# Design review: a nanobody against an actinomycete DUF3000 protein

## The starting design and how it sits

The starting design is a 112-residue nanobody (VHH) directed at a DUF3000 domain-containing protein from Actinomycetes. The target sequence may represent a single domain of that protein.

Target sequence: MPVDSEGDAFGRLILLHDPDGDDAWHGTLRLVAYIQADIDAALATDPLLPEVAWSWLVDALESRSEPFTALGGTVTSTSSVRYGDIAGPPRAHQLELRASWTAVTTDIRPHVEGFCEVLAYAAGLPPAGITQLEMRPGGSADKR

Starting design: EVQLVESGGGLVQAGGSLRLSCVASGITVSKAALAWYRQPPGNERDWVATIINDLIEYADSVKGRFTVSRDNAKNTLYLQMNSLEPEDTATYYCWDYKNQIWGQGTLVTVSS

The predicted pose of the binder on its target:
Amino acid sequence: MPVDSEGDAFGRLILLHDPDGDDAWHGTLRLVAYIQADIDAALATDPLLPEVAWSWLVDALESRSEPFTALGGTVTSTSSVRYGDIAGPPRAHQLELRASWTAVTTDIRPHVEGFCEVLAYAAGLPPAGITQLEMRPGGSADKR
Amino acid sequence: EVQLVESGGGLVQAGGSLRLSCVASGITVSKAALAWYRQPPGNERDWVATIINDLIEYADSVKGRFTVSRDNAKNTLYLQMNSLEPEDTATYYCWDYKNQIWGQGTLVTVSS
């Protein structure tokens, strides 16, 4: 079995800005989040794990008192089996959270902190801000 | 500063009952996503049950025999285990998803 470090999670947060606004966003500033975490086989059998992961995001955003709107997304659980000469464990389990929400004000720092908190929960590390924030002009990259 | 302390394990005859406790500090049990896991001797860790908000789910192997509950005044999560079988023999752990911590575990041995 490959040895994964305590950072068995990957996160990406993208800030989209459309100065004219977007009806689906109800605003001009959209945060688009992606988190992927490797999970062990026992955790993968827990049918409430997606509910837990989603609750982390909701709680992290709400606890910071910074207003947001139009939150939505998915949590996906994947089990994979490797065959042949592919390196890595023969069986892998992953949890994937995709979400987007609209910042109501221009202060995005609490949103970034909330995202980093969720990523830390997924990775089993303290919230340390280990992701790269990207600013992109206009439009949505990963609408649901 | 978050701690989970399991207790209530012991030796019990097949068909018997046992109630495990997980006393928490540093978190509020009524607000937390918590689970019970177990590790049979020499085997992989198994998921037993999870509680989050008003949702509870159980592994198929324990449905109808095990019940999860909380006592918010004591900040404690319980696992009531009935109709115990030798296959339930394991060290039982309380798990907090958010803080990613385990308790030290409490051993349950079911004799035939």

Residues are numbered sequentially along each chain, so the binder's numbers do not follow an antibody scheme. All structures here are computed, and every effect comes from comparing predicted interfaces rather than from measurement.

The nanobody rests against a mostly helical surface. Its framework takes part, with Tyr37 against target Ala42 and Leu43, and Trp47 against the target loop from Thr45 to Pro47. CDR2 covers target Pro47, Leu48, Glu51 and Val52, and Ala33 of CDR1 also meets Val52. Binder Thr50 and Tyr97 both hydrogen-bond to target Asp46, while Lys98 and Gln100 of CDR3 reach target Tyr121.

Each trial makes one or more replacements in the template, meaning the best design so far, and is judged against it.

## The CDR2 edge at target Leu48 and Glu51

Trial 1 is Leu55Ile, in CDR2, where the leucine lies against target Leu48 and Glu51. The variant underperforms in silico. Ile55 keeps Leu48 but loses Glu51, and the binder shifts on the target. Isoleucine is as hydrophobic as leucine but branches closer to the backbone, which probably makes it a poorer shape for spanning the two residues.

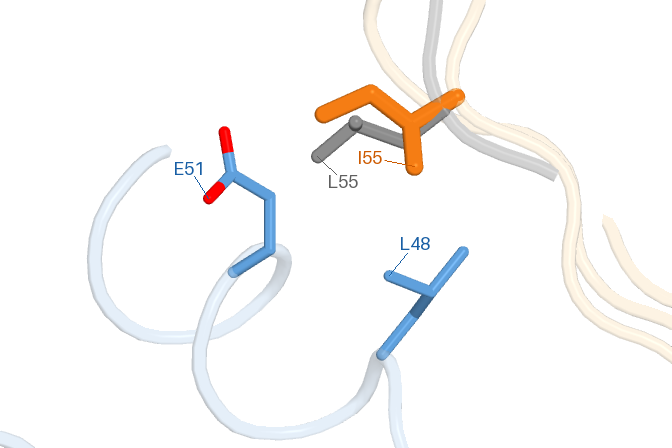
Leu55Ile beside target Leu48 and Glu51, with the old side chain in gray, the new one in orange and target residues in blue. Throughout, dashed lines are the polar contacts of just the one model drawn; the text counts only contacts that most of the models share.

Trial 2, Leu55Gln, puts a polar side chain at the same contact with target Leu48 and Glu51. The replacement is predicted to be neutral, and the template stays as it is. Gln55 touches both residues, as leucine does. Together with the isoleucine result, this suggests that reach and shape matter more here than hydrophobicity.

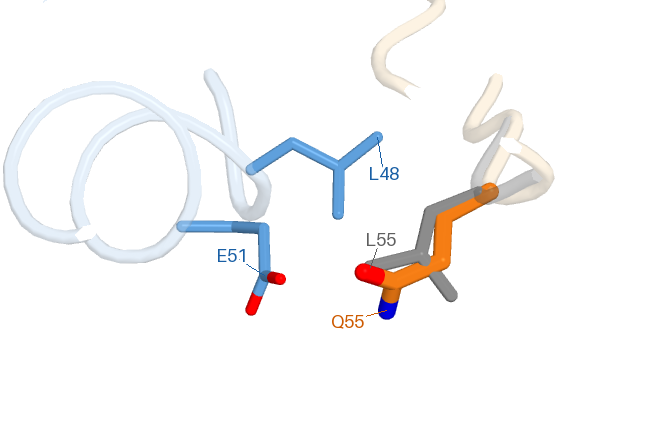
Leu55Gln with target Leu48 and Glu51.

## The surroundings of target Asp46

Trial 3 is Thr50Glu/Tyr97Phe. Thr50 in CDR2 hydrogen-bonds to target Asp46 and lies against Leu48. Tyr97 in CDR3 bonds to the same aspartate and nestles among target Leu43, Leu49 and Val52. The predicted effect is strongly negative. The complex cannot be placed with confidence, so the new contacts are unknown. Phenylalanine lacks the bonding hydroxyl, and glutamate would bring a negative charge close to Asp46, so either replacement could be responsible.

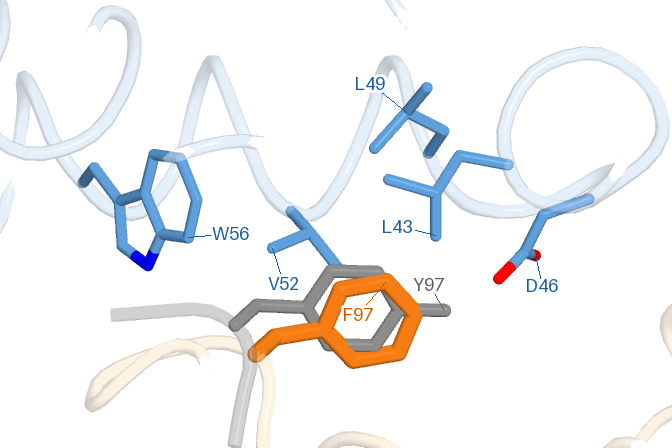
Tyr97Phe with target Leu43, Asp46, Leu49, Val52 and Trp56.

Trial 4, Thr50Leu/Tyr97Glu, changes the same two hydrogen-bond partners of target Asp46. This variant is predicted to bind much more weakly, and it too lacks a reliable pose. Leucine cannot donate a side-chain hydrogen bond, while glutamate would put a charge among hydrophobic residues and beside another acid. Both are plausible costs, and the trial cannot separate them.

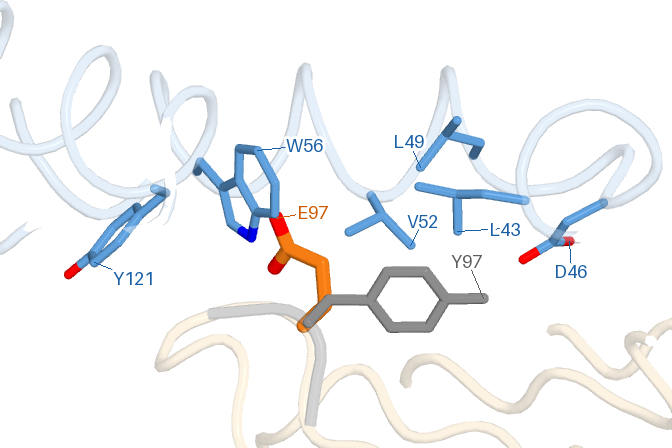
Tyr97Glu, laid onto the template's pose, with target Leu43, Asp46, Leu49, Val52, Trp56 and Tyr121.

Trial 5 combines Glu57Leu/Tyr97Asn. Glu57 in CDR2 rests on target Pro47 and Leu48, and Tyr97 links Asp46 to the hydrophobic patch beside it. The pair underperforms by a wide margin in silico. The modelled arrangement is too uncertain to read contacts from. Asparagine can form hydrogen bonds but is probably too short to fill the space of a tyrosine, although the change at position 57 may contribute as much or more.

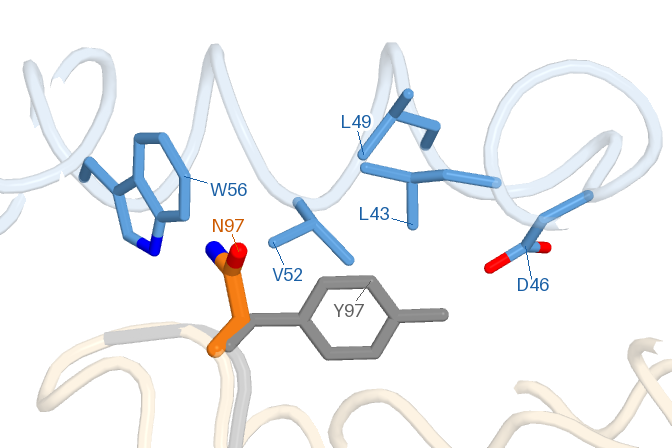
Tyr97Asn, laid onto the template's pose, with target Leu43, Asp46, Leu49, Val52 and Trp56.

## CDR1 and the CDR2 face over target Pro47 to Val52

Trial 6 is Thr28Ile, at a CDR1 position with no consistent target contact. The variant performs on a par with the template in silico and is not carried forward. The pose moves, but Ile28 also stays clear of the target, so the extra hydrophobic surface apparently has nothing to work on.

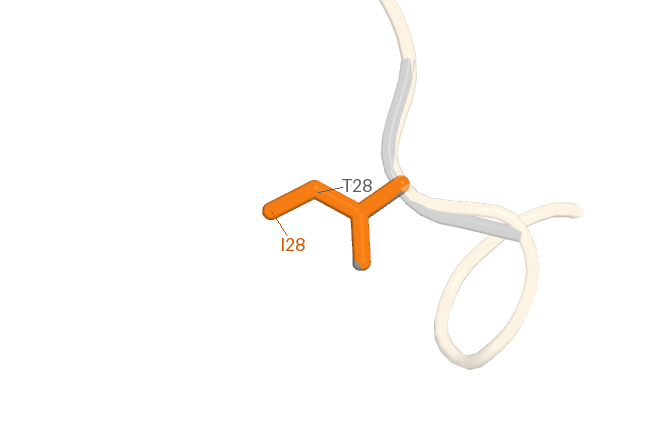
Thr28Ile, with no target residue near enough to be drawn.

Trial 7, Ile52Ser, replaces a CDR2 residue that presses against target Glu51 and Val52. It is predicted to be strongly deleterious. Ser52 only grazes Leu48, Glu51 and Val52, and the binder shifts, with its Tyr97 now also packing against Asp46. Serine probably has too little bulk to maintain the packing against this helix.

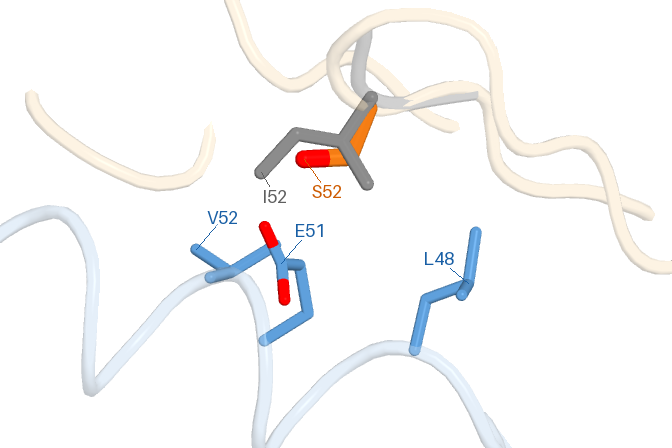
Ile52Ser with target Leu48, Glu51 and Val52.

Trial 8 is Thr50Ile/Glu57Tyr, which alters both a hydrogen-bond partner of target Asp46 and the residue lying over Pro47 and Leu48. The predicted effect is negative and large. No dependable pose emerges. Isoleucine keeps threonine's branching but lacks its hydroxyl, and tyrosine exchanges a charge for a bulky ring. Tyr97 is intact here, so changes in CDR2 appear sufficient to disrupt the modelled complex.

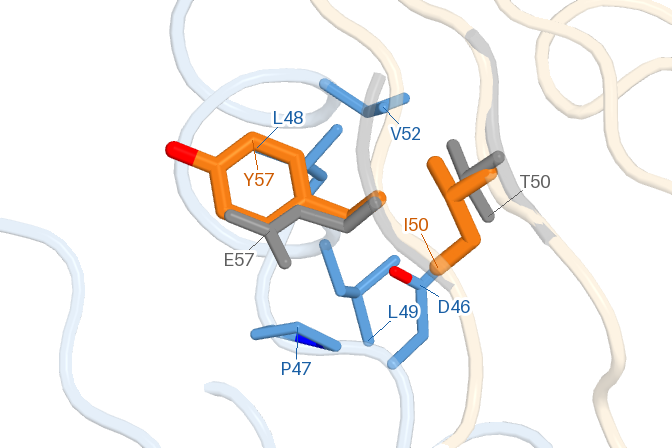
Thr50Ile/Glu57Tyr, laid onto the template's pose, with target Asp46, Pro47, Leu48, Leu49 and Val52.

Trial 9 makes Glu57Leu alone, at the contact with target Pro47 and Leu48. The variant is predicted to bind far more weakly. Leu57 still touches both residues, but neighboring contacts rearrange. Binder Tyr37 and Trp47 gain hydrogen bonds to Asp46, while Thr50 stops packing against Asp46 and Tyr97 loses Leu43. These changes do not clearly explain so large a loss. The result does show that a hydrophobic neighborhood need not favor a hydrophobic replacement, and that the outcome of trial 5 cannot be pinned on Tyr97Asn.

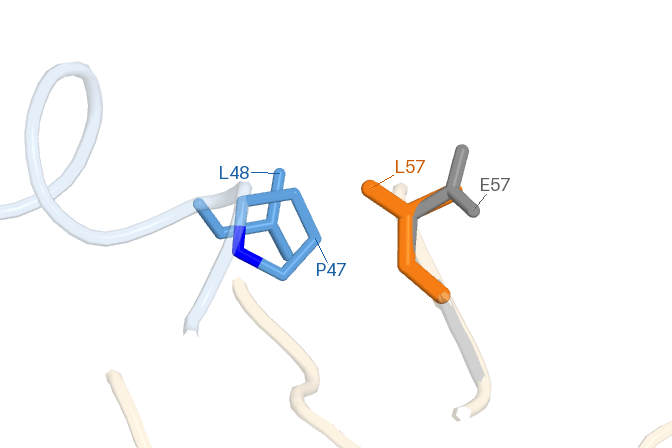
Glu57Leu with target Pro47 and Leu48.

## CDR3 beside target Tyr121

Trial 10 is Lys98Leu, in CDR3, where the lysine lies against target Tyr121. The replacement is predicted to be deleterious. Leu98 keeps Tyr121 and adds target Trp56, so the extra contact brings no modelled benefit. One possible reason is that the acidic target residue Asp59 is nearby, and leucine offers it neither a charge nor a hydrogen bond.

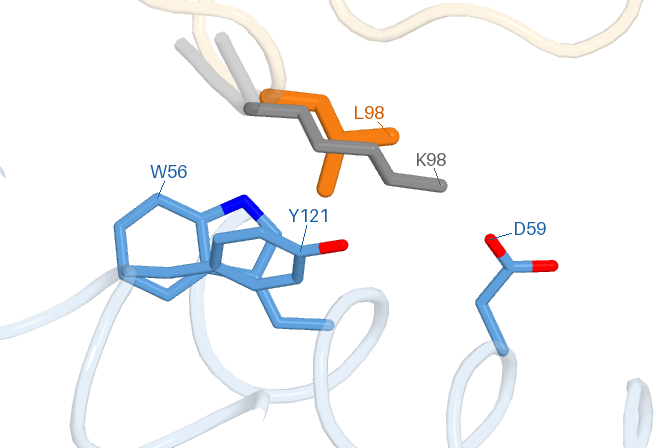
Lys98Leu with target Trp56, Asp59 and Tyr121.

Trial 11, Lys98Pro, puts a rigid ring in place of the same lysine against target Tyr121. It underperforms in silico. Like leucine, Pro98 touches Trp56 and Tyr121 but has no polar side-chain group, and it may also constrain the loop unfavorably.

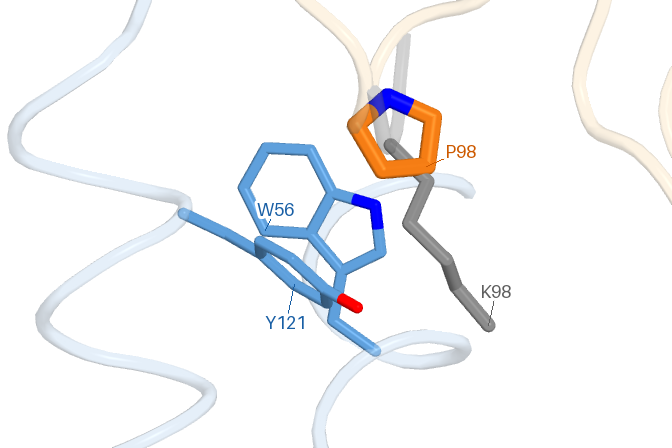
Lys98Pro with target Trp56 and Tyr121.

Trial 12, Lys98Tyr, tries an aromatic side chain at this contact with target Tyr121. The variant is predicted to bind more tightly and becomes the template. Tyr98 packs against Trp56, Asp59 and Tyr121, and hydrogen-bonds to Asp59 and to both the side chain and backbone of Ser55. As the pose adjusts, binder Trp47 gains a hydrogen bond to Asp46, Tyr97 reaches target Leu125, and Gln100 packs against Tyr121. Tyrosine probably suits the site because its ring fits the aromatic neighbors while its hydroxyl serves the polar ones, a combination that leucine and proline cannot offer.

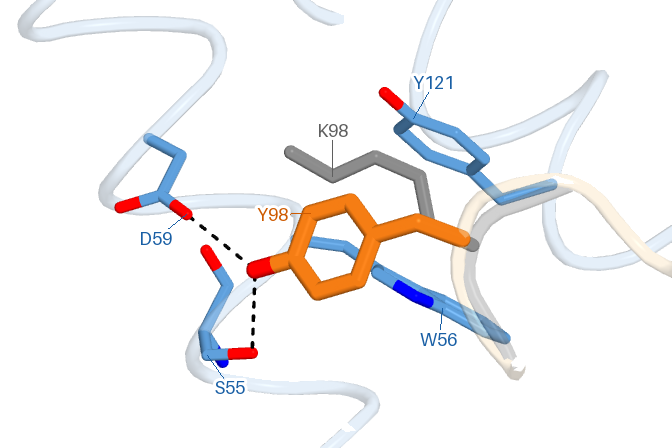
Lys98Tyr with target Ser55, Trp56, Asp59 and Tyr121.

## The residues around target Val52

Trial 13 is Ala33Lys, in CDR1, where the alanine's methyl group meets target Val52. The variant falls far short of the template in silico. Lys33 leaves Val52, lies against Ser55 and forms a salt bridge with Asp59. The binder shifts, and its Tyr98 loses a hydrogen bond to Ser55, while Tyr97 loses target Leu125 and Trp95 loses target Pro126. The salt bridge apparently cannot pay for fitting a long side chain into a close contact.

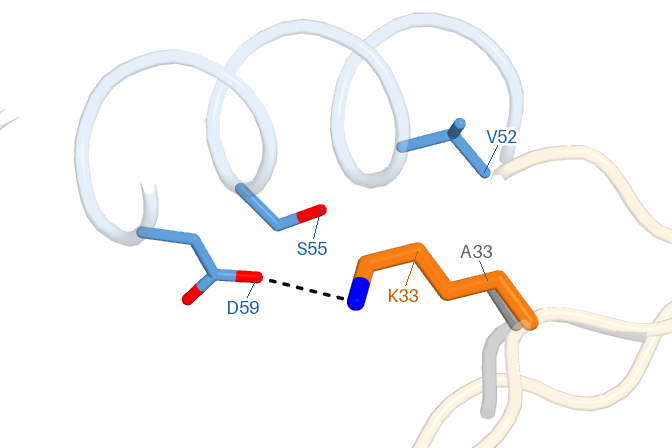
Ala33Lys with target Val52, Ser55 and Asp59.

Trial 14, Tyr97Ile/Tyr98Val, replaces the adjacent CDR3 tyrosines. Tyr97 bonds to target Asp46 amid Leu43, Leu49, Val52 and Leu125, and Tyr98 bonds to Ser55 and Asp59 beside Trp56 and Tyr121. The predicted effect is sharply negative. The binder has no well-defined placement. The shorter aliphatic side chains presumably give up both ring packing and hydrogen bonds, but the share of each position is unknown.

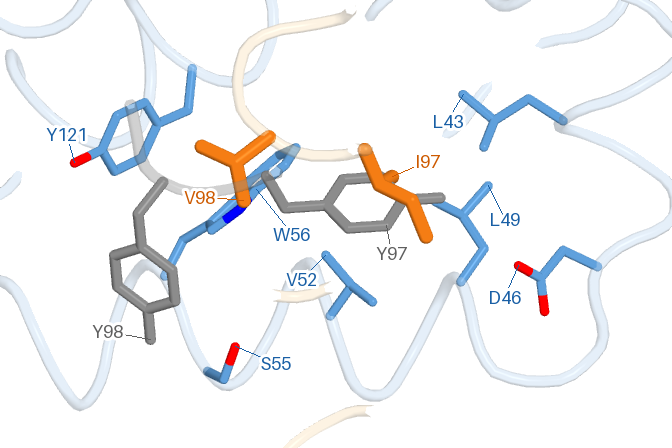
Tyr97Ile/Tyr98Val with target Leu43, Asp46, Leu49, Val52, Ser55, Trp56 and Tyr121.

Trial 15, Ile52Thr, returns to the CDR2 residue against target Glu51 and Val52. Predicted binding is essentially unchanged, and the template keeps isoleucine. Thr52 holds on to Val52 and touches Leu48 instead of Glu51, while binder Tyr98 loses a hydrogen bond to Ser55. Threonine shares isoleucine's branching and has a methyl group that serine lacks, which may preserve enough packing. The comparison with serine is imperfect, because that trial used the earlier template.

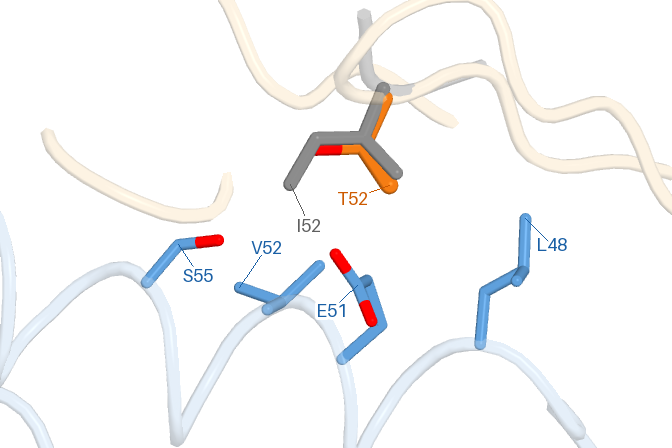
Ile52Thr with target Leu48, Glu51, Val52 and Ser55.

Trial 16 is Ala33Pro, again at the CDR1 contact with target Val52. This variant is predicted to bind more weakly. Pro33 keeps Val52, but the pose changes. Binder Trp95 moves from target Pro126 to Pro127, which Trp102 also reaches, while Trp47 loses its bond to Asp46 and Tyr97 loses Leu125. Both replacements at position 33 move the binder, suggesting that alanine's small size helps it sit well.

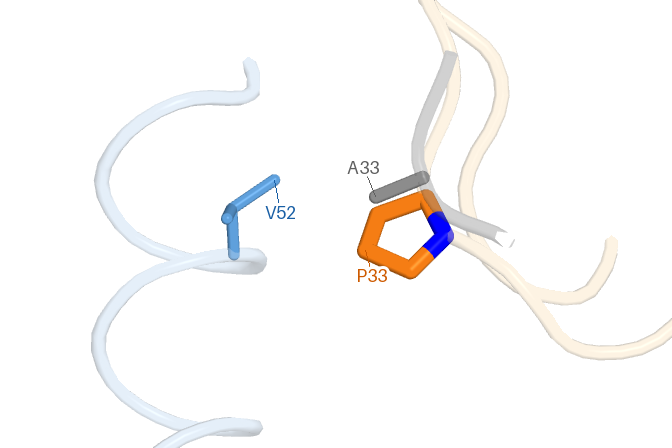
Ala33Pro with target Val52.

## CDR3 near target Gly124, and off-interface positions

Trial 17 is Ala32Ser/Gln100Leu. Ala32 in CDR1 makes no persistent target contact. Gln100 in CDR3 lies against target Tyr121 and Gly124 and hydrogen-bonds to the Tyr121 backbone. The pair outperforms the template in silico, and both replacements are carried forward. The pose shifts, with Ser32 remaining off the target and Leu100 covering Tyr121 and Gly124 without the hydrogen bond. Nonpolar packing may suit that surface better than an amide does, but neither replacement is tested alone, and Ser32 could act through the shape of CDR1.

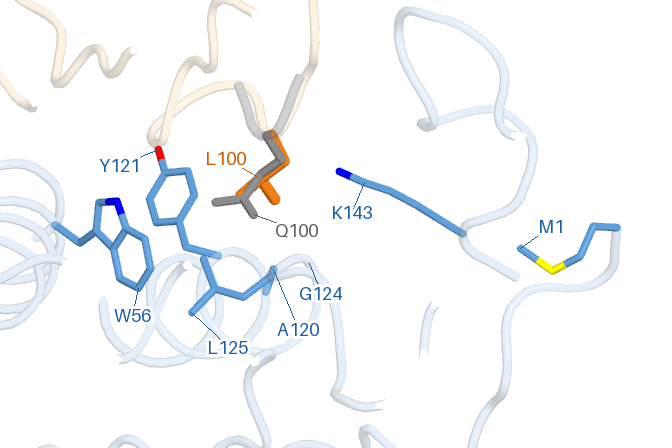
Gln100Leu with nearby target residues, including Trp56, Ala120, Tyr121, Gly124 and Leu125.

Trial 18, Asn99Ala, changes a CDR3 residue that has no regular contact with the target. The predicted effect is positive, and the variant becomes the template. Ala99 also stays off the target, and the only contact change is that binder Ile52 no longer touches Leu48. The contacts do not explain the gain, though an influence on the loop between Tyr98 and Leu100 is possible.

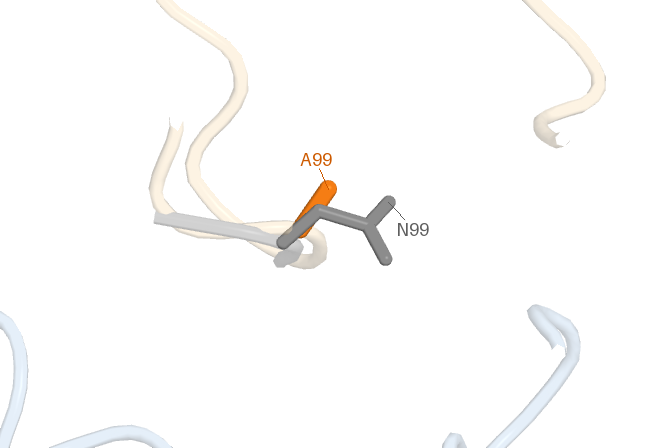
Asn99Ala, with no target residue close enough to be shown.

## The resulting design

The best design overall carries Ala32Ser/Lys98Tyr/Asn99Ala/Gln100Leu. It is predicted to bind much more tightly than the starting design, and its interface is modelled with confidence.

Final design: EVQLVESGGGLVQAGGSLRLSCVASGITVSKSALAWYRQPPGNERDWVATIINDLIEYADSVKGRFTVSRDNAKNTLYLQMNSLEPEDTATYYCWDYYALIWGQGTLVTVSS

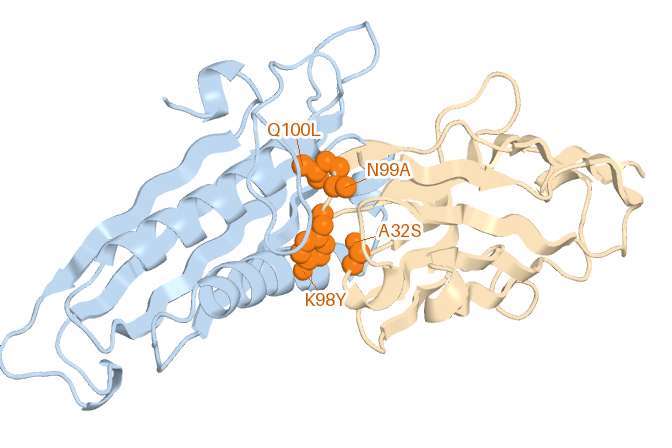
The whole final complex, with the target in pale blue, the binder in pale orange and the side chains that differ from the start as orange spheres.

## What this target wants from a binder

The predictions favor a binder that surrounds target Asp46 with hydrogen-bond donors and covers the hydrophobic residues beside it. Thr50, Tyr97 and framework Trp47 supply the bonds. Tyr97 also packs against Leu43, Leu49 and Val52, and its backbone bonds to target Trp56, while binder Tyr37 and Arg45 meet Ala42. Every variant that replaces Thr50 or Tyr97 underperforms badly in silico, but always with a second replacement, so their individual importance is inferred.

The clearest predicted opportunity is position 98, where tyrosine packs against target Trp56 and Tyr121 and bonds to Asp59 and the Ser55 backbone. Next to it, the predictions favor alanine at 99, and leucine at 100 in combination with serine at 32.

Elsewhere they favor a small residue at 33, a branched one such as isoleucine or threonine at 52, leucine or glutamine at 55, and the original glutamate at 57. They argue against lysine or proline at 33, serine at 52, isoleucine at 55, leucine at 57 and purely nonpolar side chains at 98. An added contact, even a salt bridge, is not enough for a predicted gain, and should be weighed against what happens across the rest of the interface.